# Reading a Nanobody Interface, One Change at a Time

The target is the 52 kDa repressor of the inhibitor of the protein kinase-like, from Anneissia japonica; the sequence shown may be one domain of it.

Target sequence: MPLYCEAVGCTNNSRMKNKPRFFRFPNNNAVLRQKWIAACRRKNADGSKWNPTGRNVYLCTKHFITGKAMKRLVEQDHPDSVPSIFKFNPTNEEMNRQKITRYNSAKEREQTKVKQTKGKRLAVRENRKKKQQQKLG

Starting binder, a nanobody, with residues counted straight along the chain: QVQLQESGGGLVQPGGSLRLSCAASGSTSIIDEMGWYRQVPGKERELVATILSGGEPYFADSARGRFTISRGNAKNTVYLQMNNLKPEDTAVYYCWSRDFRPGSAATWGQGTQVTVSS

Backbone model:
């Protein structure tokens, strides 16, 4: 059964020659699913909020900055946890790259901070040992 | 079932204007989105403009400010007004539609040629 992208203005489907990857709307994370639905900005025929309840609703790779949907809980602050590239909110590619760079830099700073704290504790401990040895000896 | 019939293509000089029309027939009450893609030989189809049933229009960057899209009232007709046309706008223009149901295939018209040449 073919997959069809639900994004406004997108006709990508899984039968096309250069088919993109498709990502299912989250089925096991209701909060994230509602963010995806809201991001699509679609409406029903009567003007009410579009709220697809089926389990097989998809968006293609084009609606994510990196081309991947980051749906895991540890990735919830990643810019691609929610689709963001749509015709109704055109963004420039440089701004999008900066969002990814900021996310990656923040993760890298967390790792560096942990290493520097360990190194500082080690250095303080070694300095105390040296001062004690000099006093005793 | 939905069928789409396009009209209005042709030859126009740079800076000129052209109006494309697309009429839908069949099960038209289920149509949500109607719009236009274009294709230059050897390249992929690209969105030009689209309009939702509520009248909200959206445009590709290349069309913004030069093109307008509108939809007839109770009629299932979409119009693309193209102004200040450039040679880069030369392409086959395809009408397409999508219904409200998730997972539904798009419907395509046969295409109409637009040629912008001096």
């Amino acid at each position: 059964m073919p997959l069809y992208c639900e994004a406004v203005g997108c006709t990508n489907n899984s039968r096309m020659k250069n088919k993109p990857r498709f990502f299912r709307f989250p089925n096991n994370n209701a909060v994230l699913r509602q963010k995806w639905i809201a991001a699509c900005r679609r409406k029903n025929a009567d003007g009410s909020k579009w709220n697809p309840t089926g389990r097989n609703v998809y968006l293609c790779t084009k609606h994510f900055i990196t081309g991947k949907a980051m749906k895991r809980l540890v990735e919830q602050d990643h810019p691609d946890s929610v689709p963001s590239i749509f015709k109704f909110n055109p963004t420039n590619e440089e701004m999008n790259r900066q969002k990814i760079t900021r996310y990656n830099s923040a993760k890298e700073r967390e790792q560096t901070k942990v290493k520097q704290t360990k190194g500082k504790r080690l250095a303080v401990r070694e300095n105390r040992k040296k001062k004690q040895q000099q006093k005793l000896g | 079932q939905v069928q789409l019939q396009e009209s209005g293509g042709g030859l126009v000089q740079p800076g000129g204007s052209l109006r494309l029309s697309c009429a839908a027939s069949g099960s038209t009450s289920i149509i949500d989105e109607m719009g236009w893609y274009r294709q230059v030989p050897g390249k992929e189809r690209e969105l030009v403009a689209t309009i939702l049933s509520g009248g909200e229009p959206y445009f590709a960057d290349s069309a913004r400010g030069r093109f307008t899209i509108s939809r007839g009232n109770a009629k299932n007709t979409v119009y693309l007004q193209m102004n200040n046309l450039k040679p880069e706008d030369t392409a086959v223009y395809y009408c397409w539609s999508r219904d409200f149901r998730p997972g539904s295939a798009a419907t395509w018209g046969q295409g109409t040629q637009v040629t912008v040449s001096s």

Structures and binding outcomes alike are computed here: each verdict rests on how well a predicted interface scores, and nothing has been measured.

## The second and first loops

What happens when glutamate 56 to aspartate shortens an acid in the binder's second loop? Very little: the variant is predicted to bind about as well as the starting design. Glu56 only grazes the target's Lys43, and Asp56 does the same. The negative charge is kept, and with so little contact at stake, a shorter side chain probably has little to lose. The starting design remains the working design.

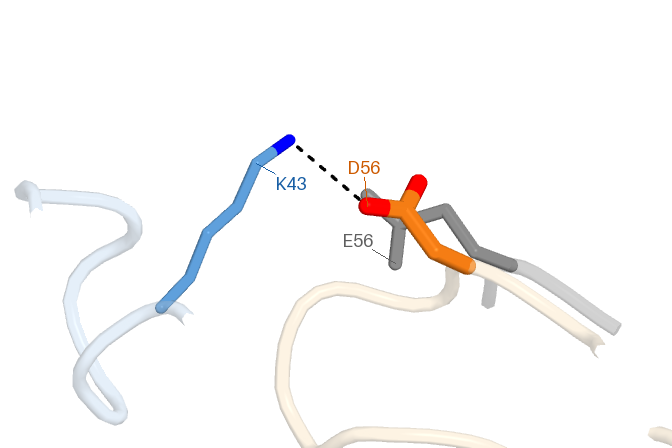
Glutamate 56 to aspartate beside the target's Lys43, with the old side chain in gray, the new one in orange and the target in blue. In every panel, a dashed line is a polar contact in that particular model; the text follows the consensus of the predictions, so the two can differ.

Does the same shortening matter in the first loop, with glutamate 33 to aspartate? Here it does, and the variant is predicted to bind more weakly. Glu33 rests against the target's Val8 and its side chain hydrogen-bonds to the backbone of Gly9. Asp33 keeps the hydrogen bond but loses Val8, probably because it is one carbon shorter. New contacts elsewhere, from Glu44 to the target's Asn18 and from Thr50 to Gly9, don't make up for it in the prediction. Glu33 stays.

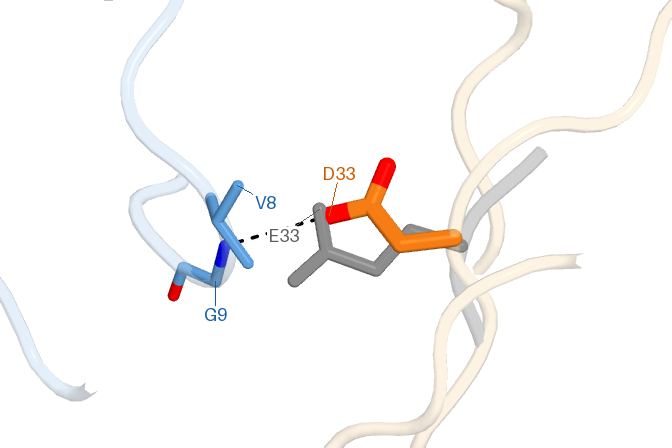
Glutamate 33 to aspartate, shown with the target's Val8 and Gly9.

## The far end of the third loop

What can a side chain add where there is none? Take glycine 103 to asparagine, late in the third loop. This change is predicted to stabilize the complex. Gly103 offers only a backbone hydrogen bond to the target's Glu6. Asn103 keeps that bond, while its side chain forms hydrogen bonds to the backbone of Pro2 and Tyr4 and touches the target's Tyr58. A small polar group seems well suited to exposed backbone. There is a cost nearby, since the binder's own Tyr58 loses Lys87 and Phe100 loses Lys43, although Ser53 gains Ala45. Asn103 joins the working design.

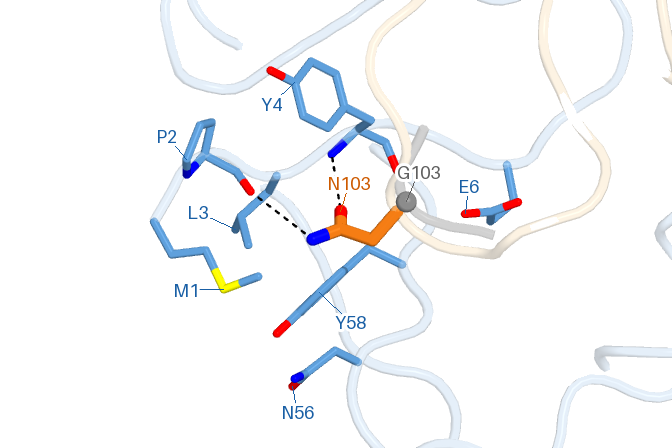
Glycine 103 to asparagine, with the target's Met1, Pro2, Leu3, Tyr4, Glu6, Asn56 and Tyr58.

Two residues further on, does a longer greasy side chain help, as in alanine 105 to methionine? It makes no real difference; the variant is predicted to bind about equally well. Ala105 lies against the target's Tyr4, and so does Met105. The added length brings no new partner, which may be why the prediction hardly moves. Ala105 is kept.

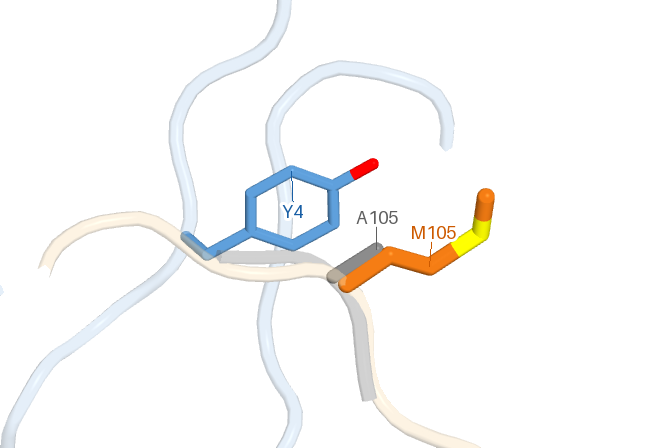
Alanine 105 to methionine beside the target's Tyr4.

And if both positions change together, asparagine 103 to glycine with alanine 105 to lysine? The pair is predicted to bind far more weakly. Asn103's hydrogen bonds to Pro2, Tyr4 and Glu6 all disappear, as does its contact with the target's Tyr58. Gly103 and Lys105 each merely brush Tyr4, and Trp96 lets go of Gly9. A charged lysine may suit the aromatic Tyr4 poorly here, but this step can't separate the two changes. Neither is carried forward.

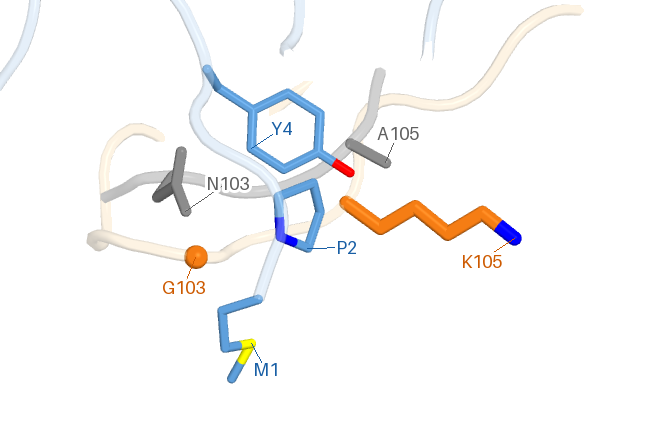
Asparagine 103 to glycine and alanine 105 to lysine, with the old binder laid onto the new pose and the target's Met1, Pro2 and Tyr4 drawn.

## Between the second and third loops

Can residues with hardly any contact still matter? Consider proline 57 to alanine in the second loop together with aspartate 99 to glycine in the third. The double variant is predicted to bind more tightly. Residue 57 has no lasting contact before or after. Asp99 barely meets the target's Arg42, whereas Gly99 makes a backbone hydrogen bond to it. Phe100 also gains a backbone hydrogen bond to Trp50, and Pro102 reaches Pro52, while Ser53 loses Ala45 and Trp96 loses Gly9. Glycine's small size may let the loop settle closer, but the two changes arrive together, so neither earns the credit alone. Both enter the working design.

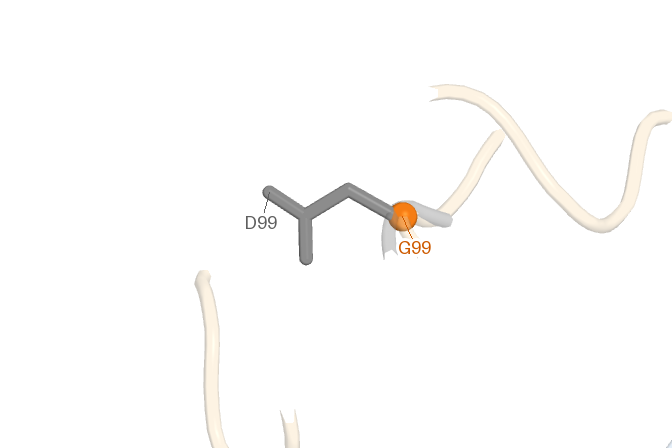
Aspartate 99 to glycine, where no target residue is close enough to be drawn.

## Back along the third loop

With those changes in place, how much does the working design still depend on its asparagine? Asparagine 103 to glycine puts that to the test, and the result is predicted to bind about as well. The side chain's hydrogen bond to the backbone of Tyr4 goes, along with the contact to the target's Tyr58. The binder's own backbone bond to Glu6 survives, and that may be enough to hold this stretch in place. So the asparagine's benefit seems to depend on its surroundings. It stays in the working design.

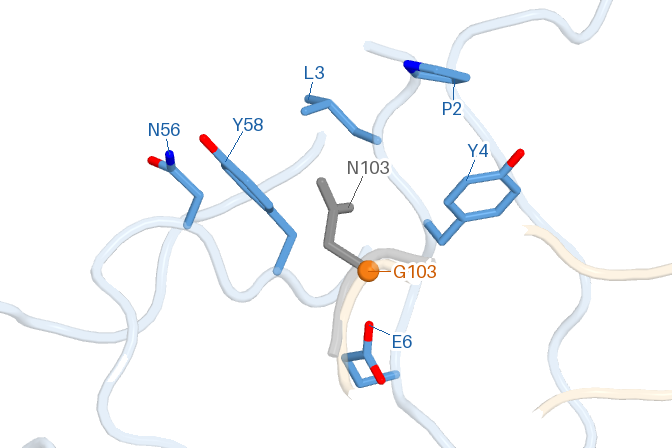
Asparagine 103 to glycine, with the target's Pro2, Leu3, Tyr4, Glu6, Asn56 and Tyr58.

Must the positive charge near the start of this loop be an arginine, or will arginine 98 to lysine do? Lysine does about equally well in the prediction. Arg98's side chain hydrogen-bonds to the backbone of Cys5, Glu6 and Ala7, and it sits against Glu6 despite the like charge of Arg42 nearby. Lys98 bonds to the backbone of Cys5, Ala7 and Cys10 instead. Tyr37 gains hydrogen bonds to Thr11 and Trp96 regains Gly9, while Phe100 loses its bond to Trp50 and Pro102 its contact with Pro52. Both side chains are long and positively charged, which probably explains the near tie. Arg98 remains.

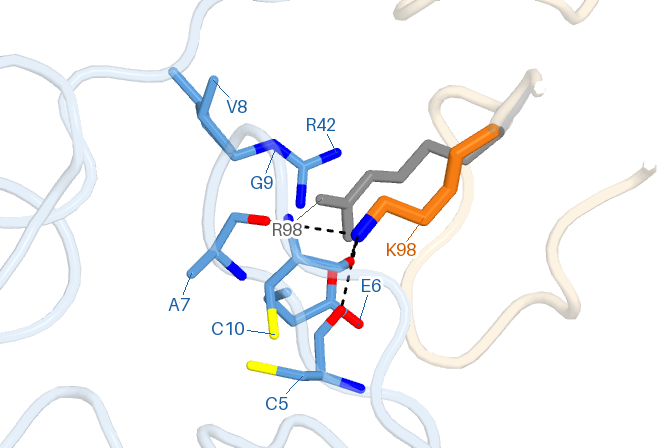
Arginine 98 to lysine, with the target's Cys5, Glu6, Ala7, Val8, Gly9, Cys10 and Arg42.

## The second loop's greasy patch

Is there room for a much larger side chain in the second loop, with leucine 52 to tryptophan? Apparently not: the change is predicted to destabilize the complex severely. Leu52 lies against the target's Val8, but Trp52 loses it and only skims Lys43. The damage spreads to the third loop, where the backbone bonds from Gly99 to Arg42 and from Phe100 to Trp50 vanish, as does Pro102's contact with Pro52. Tryptophan's bulk is the likely culprit. Leu52 stays.

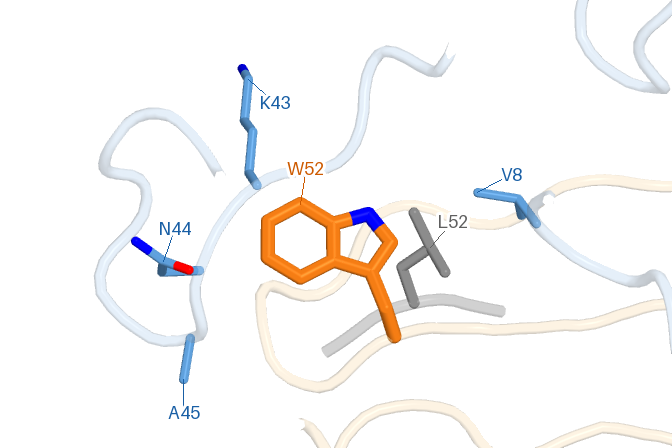
Leucine 52 to tryptophan, with the target's Val8, Lys43, Asn44 and Ala45.

## The third loop once more

If methionine is tolerated beside Tyr4, is alanine 105 to leucine tolerated too? Not quite, as this variant is predicted to bind more weakly. Leu105 still rests on Tyr4, just as Ala105 does. The losses lie elsewhere: Gly99 to Arg42, Phe100 to Trp50 and Pro102 to Pro52. The contacts don't show why leucine should disturb these neighbors. Ala105 holds its place.

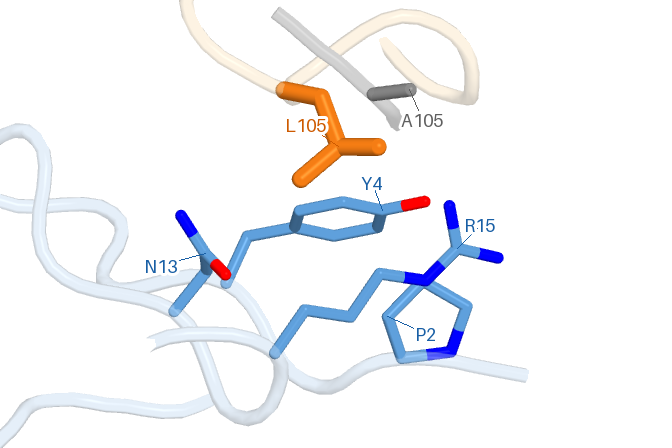
Alanine 105 to leucine, with the target's Pro2, Tyr4, Asn13 and Arg15.

What if arginine 98 to lysine is joined by phenylalanine 100 to asparagine? Together they are predicted to bind more weakly. Lys98 finds the same backbone partners it finds alone, and alone it costs almost nothing, so suspicion falls on residue 100. Phe100 covers Lys43, Asn44 and Ala45 and bonds to Trp50 through its backbone; Asn100 scarcely meets Trp50. A small polar side chain probably can't replace the broad aromatic one. Ser53 and Trp96 gain contacts with Ala45 and Gly9, but Gly99 loses Arg42. Neither change is kept.

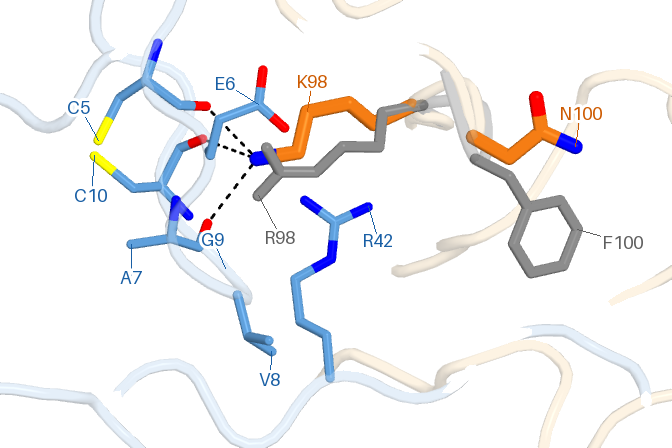
Arginine 98 to lysine and phenylalanine 100 to asparagine, with the target's Cys5, Glu6, Ala7, Val8, Gly9, Cys10 and Arg42.

Could an aromatic ring stand in for the positive charge, with arginine 98 to tyrosine? The variant is predicted to bind far more weakly, and the model can't settle on a reliable placement for it. New contacts therefore can't be read. What is at risk is Arg98's set of hydrogen bonds to the backbone of Cys5, Glu6 and Ala7. Since lysine is accepted here, the missing positive charge is a reasonable suspect. Arg98 stays.

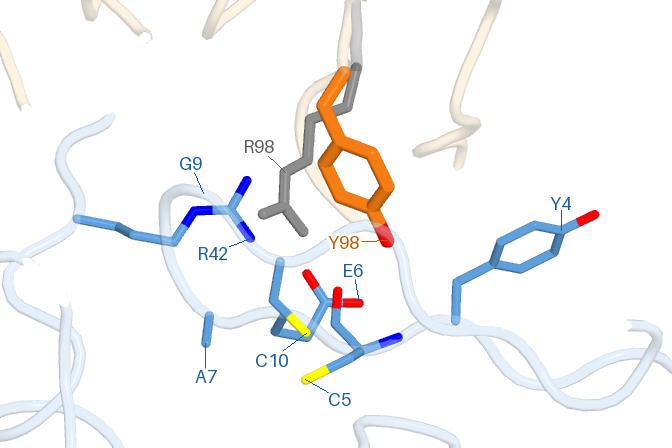
Arginine 98 to tyrosine, laid onto the earlier design's pose, with the target's Tyr4, Cys5, Glu6, Ala7, Gly9, Cys10 and Arg42.

## The second loop's aromatic edge

What does a single hydroxyl group matter in tyrosine 58 to phenylalanine, on the binder's second loop? Enough to register: the change is predicted to stabilize the complex. Tyr58 touches the target's Val8, Lys87 and Phe88; Phe58 keeps Val8 and Phe88 and trades Lys87 for Arg41. Losing the polar hydroxyl may suit this largely greasy contact. Around it, Glu56 forms a salt bridge with Arg41, Arg64 hydrogen-bonds to the backbone of Phe88, and Arg98 touches Arg42, though Leu52 loses Val8. Phe58 joins the working design.

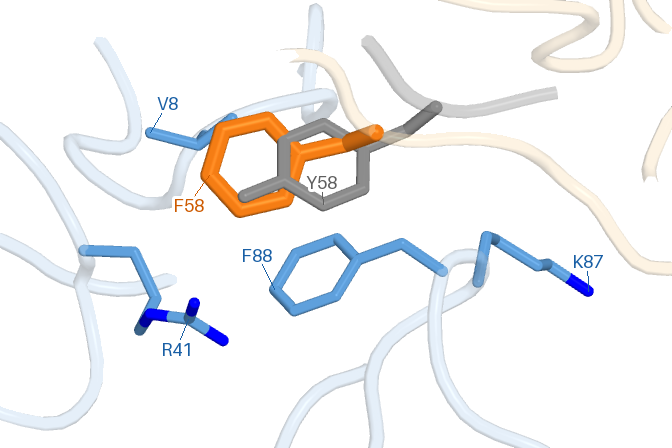
Tyrosine 58 to phenylalanine, with the target's Val8, Arg41, Lys87 and Phe88.

## The loop edges

Does a stiffer residue help beside Tyr4, with alanine 105 to proline? It is predicted to bind about equally well. In the present working design Ala105 only grazes Tyr4, and Pro105 does no more. With so slight a contact, there is probably little for the change to improve or spoil. Ala105 remains.

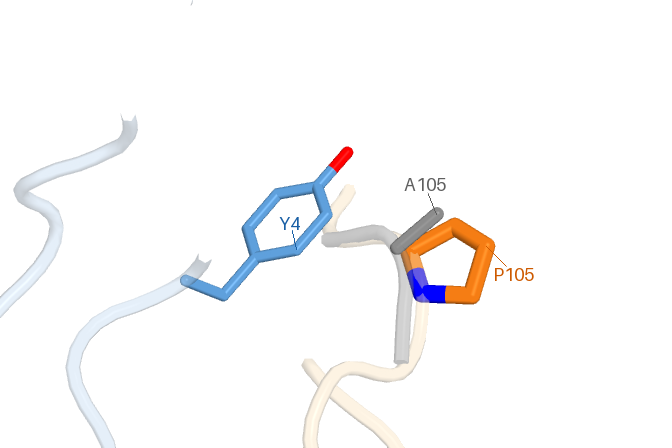
Alanine 105 to proline beside the target's Tyr4.

And next door to Phe58, can phenylalanine 59 to leucine pass unnoticed? It can't, for the variant is predicted to bind more weakly. Phe59 has only a light touch on the target's Lys87 and Phe88, and Leu59 has no lasting contact at all. Leucine's smaller, non-aromatic side chain may fall short, though so faint a contact explains the result only in part. Phe59 stays.

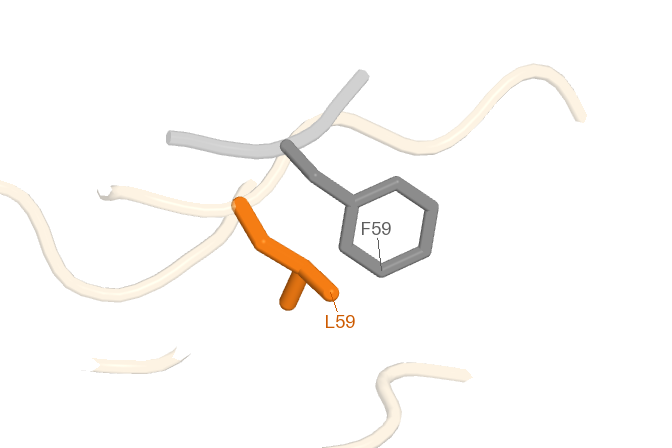
Phenylalanine 59 to leucine, where no target residue is close enough to be drawn.

The best design overall is thus the one carrying Ala57, Phe58, Gly99 and Asn103, and it is predicted to bind far more tightly than the starting design.

Final binder: QVQLQESGGGLVQPGGSLRLSCAASGSTSIIDEMGWYRQVPGKERELVATILSGGEAFFADSARGRFTISRGNAKNTVYLQMNNLKPEDTAVYYCWSRGFRPNSAATWGQGTQVTVSS

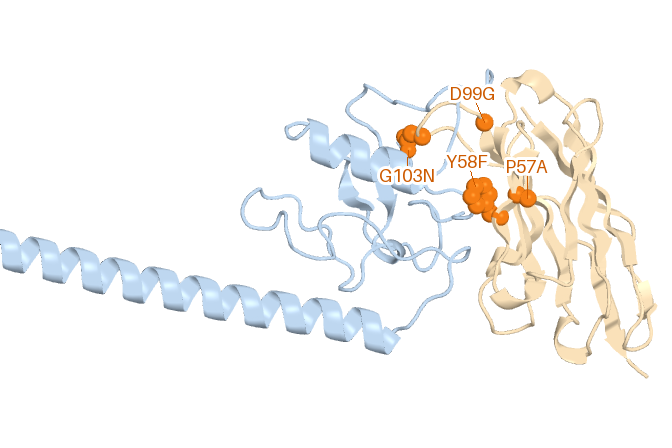
The whole final complex, with the target in pale blue, the binder in pale orange and the side chains that differ from the start as orange spheres.

## What this target wants from a binder

The predictions favor a third loop that meets the target's exposed backbone with hydrogen bonds. Position 98 wants a long, positively charged side chain: arginine or lysine serves, tyrosine doesn't. Position 103 can use asparagine, though glycine does about as well once Ala57 and Gly99 are present. Position 100 appears to want a broad aromatic over Asn44 and Ala45, a lesson drawn from a paired change. Position 105 gains nothing from added bulk, and lysine there is suspect, though tested only alongside another change.

In the second loop, the predictions favor phenylalanine at 58 against Val8, Arg41 and Phe88, with an acid at 56 close to Arg41 and Lys43. Leucine at 52 is safer than tryptophan, even though its contact with Val8 is absent from the final design, and phenylalanine at 59 is better than leucine. In the first loop, position 33 wants glutamate's full length to reach both Val8 and Gly9. Glycine at 99 and alanine at 57 are favored only as a pair. What to avoid, then, is oversized bulk at 52, a lost positive charge at 98 and a shortened acid at 33.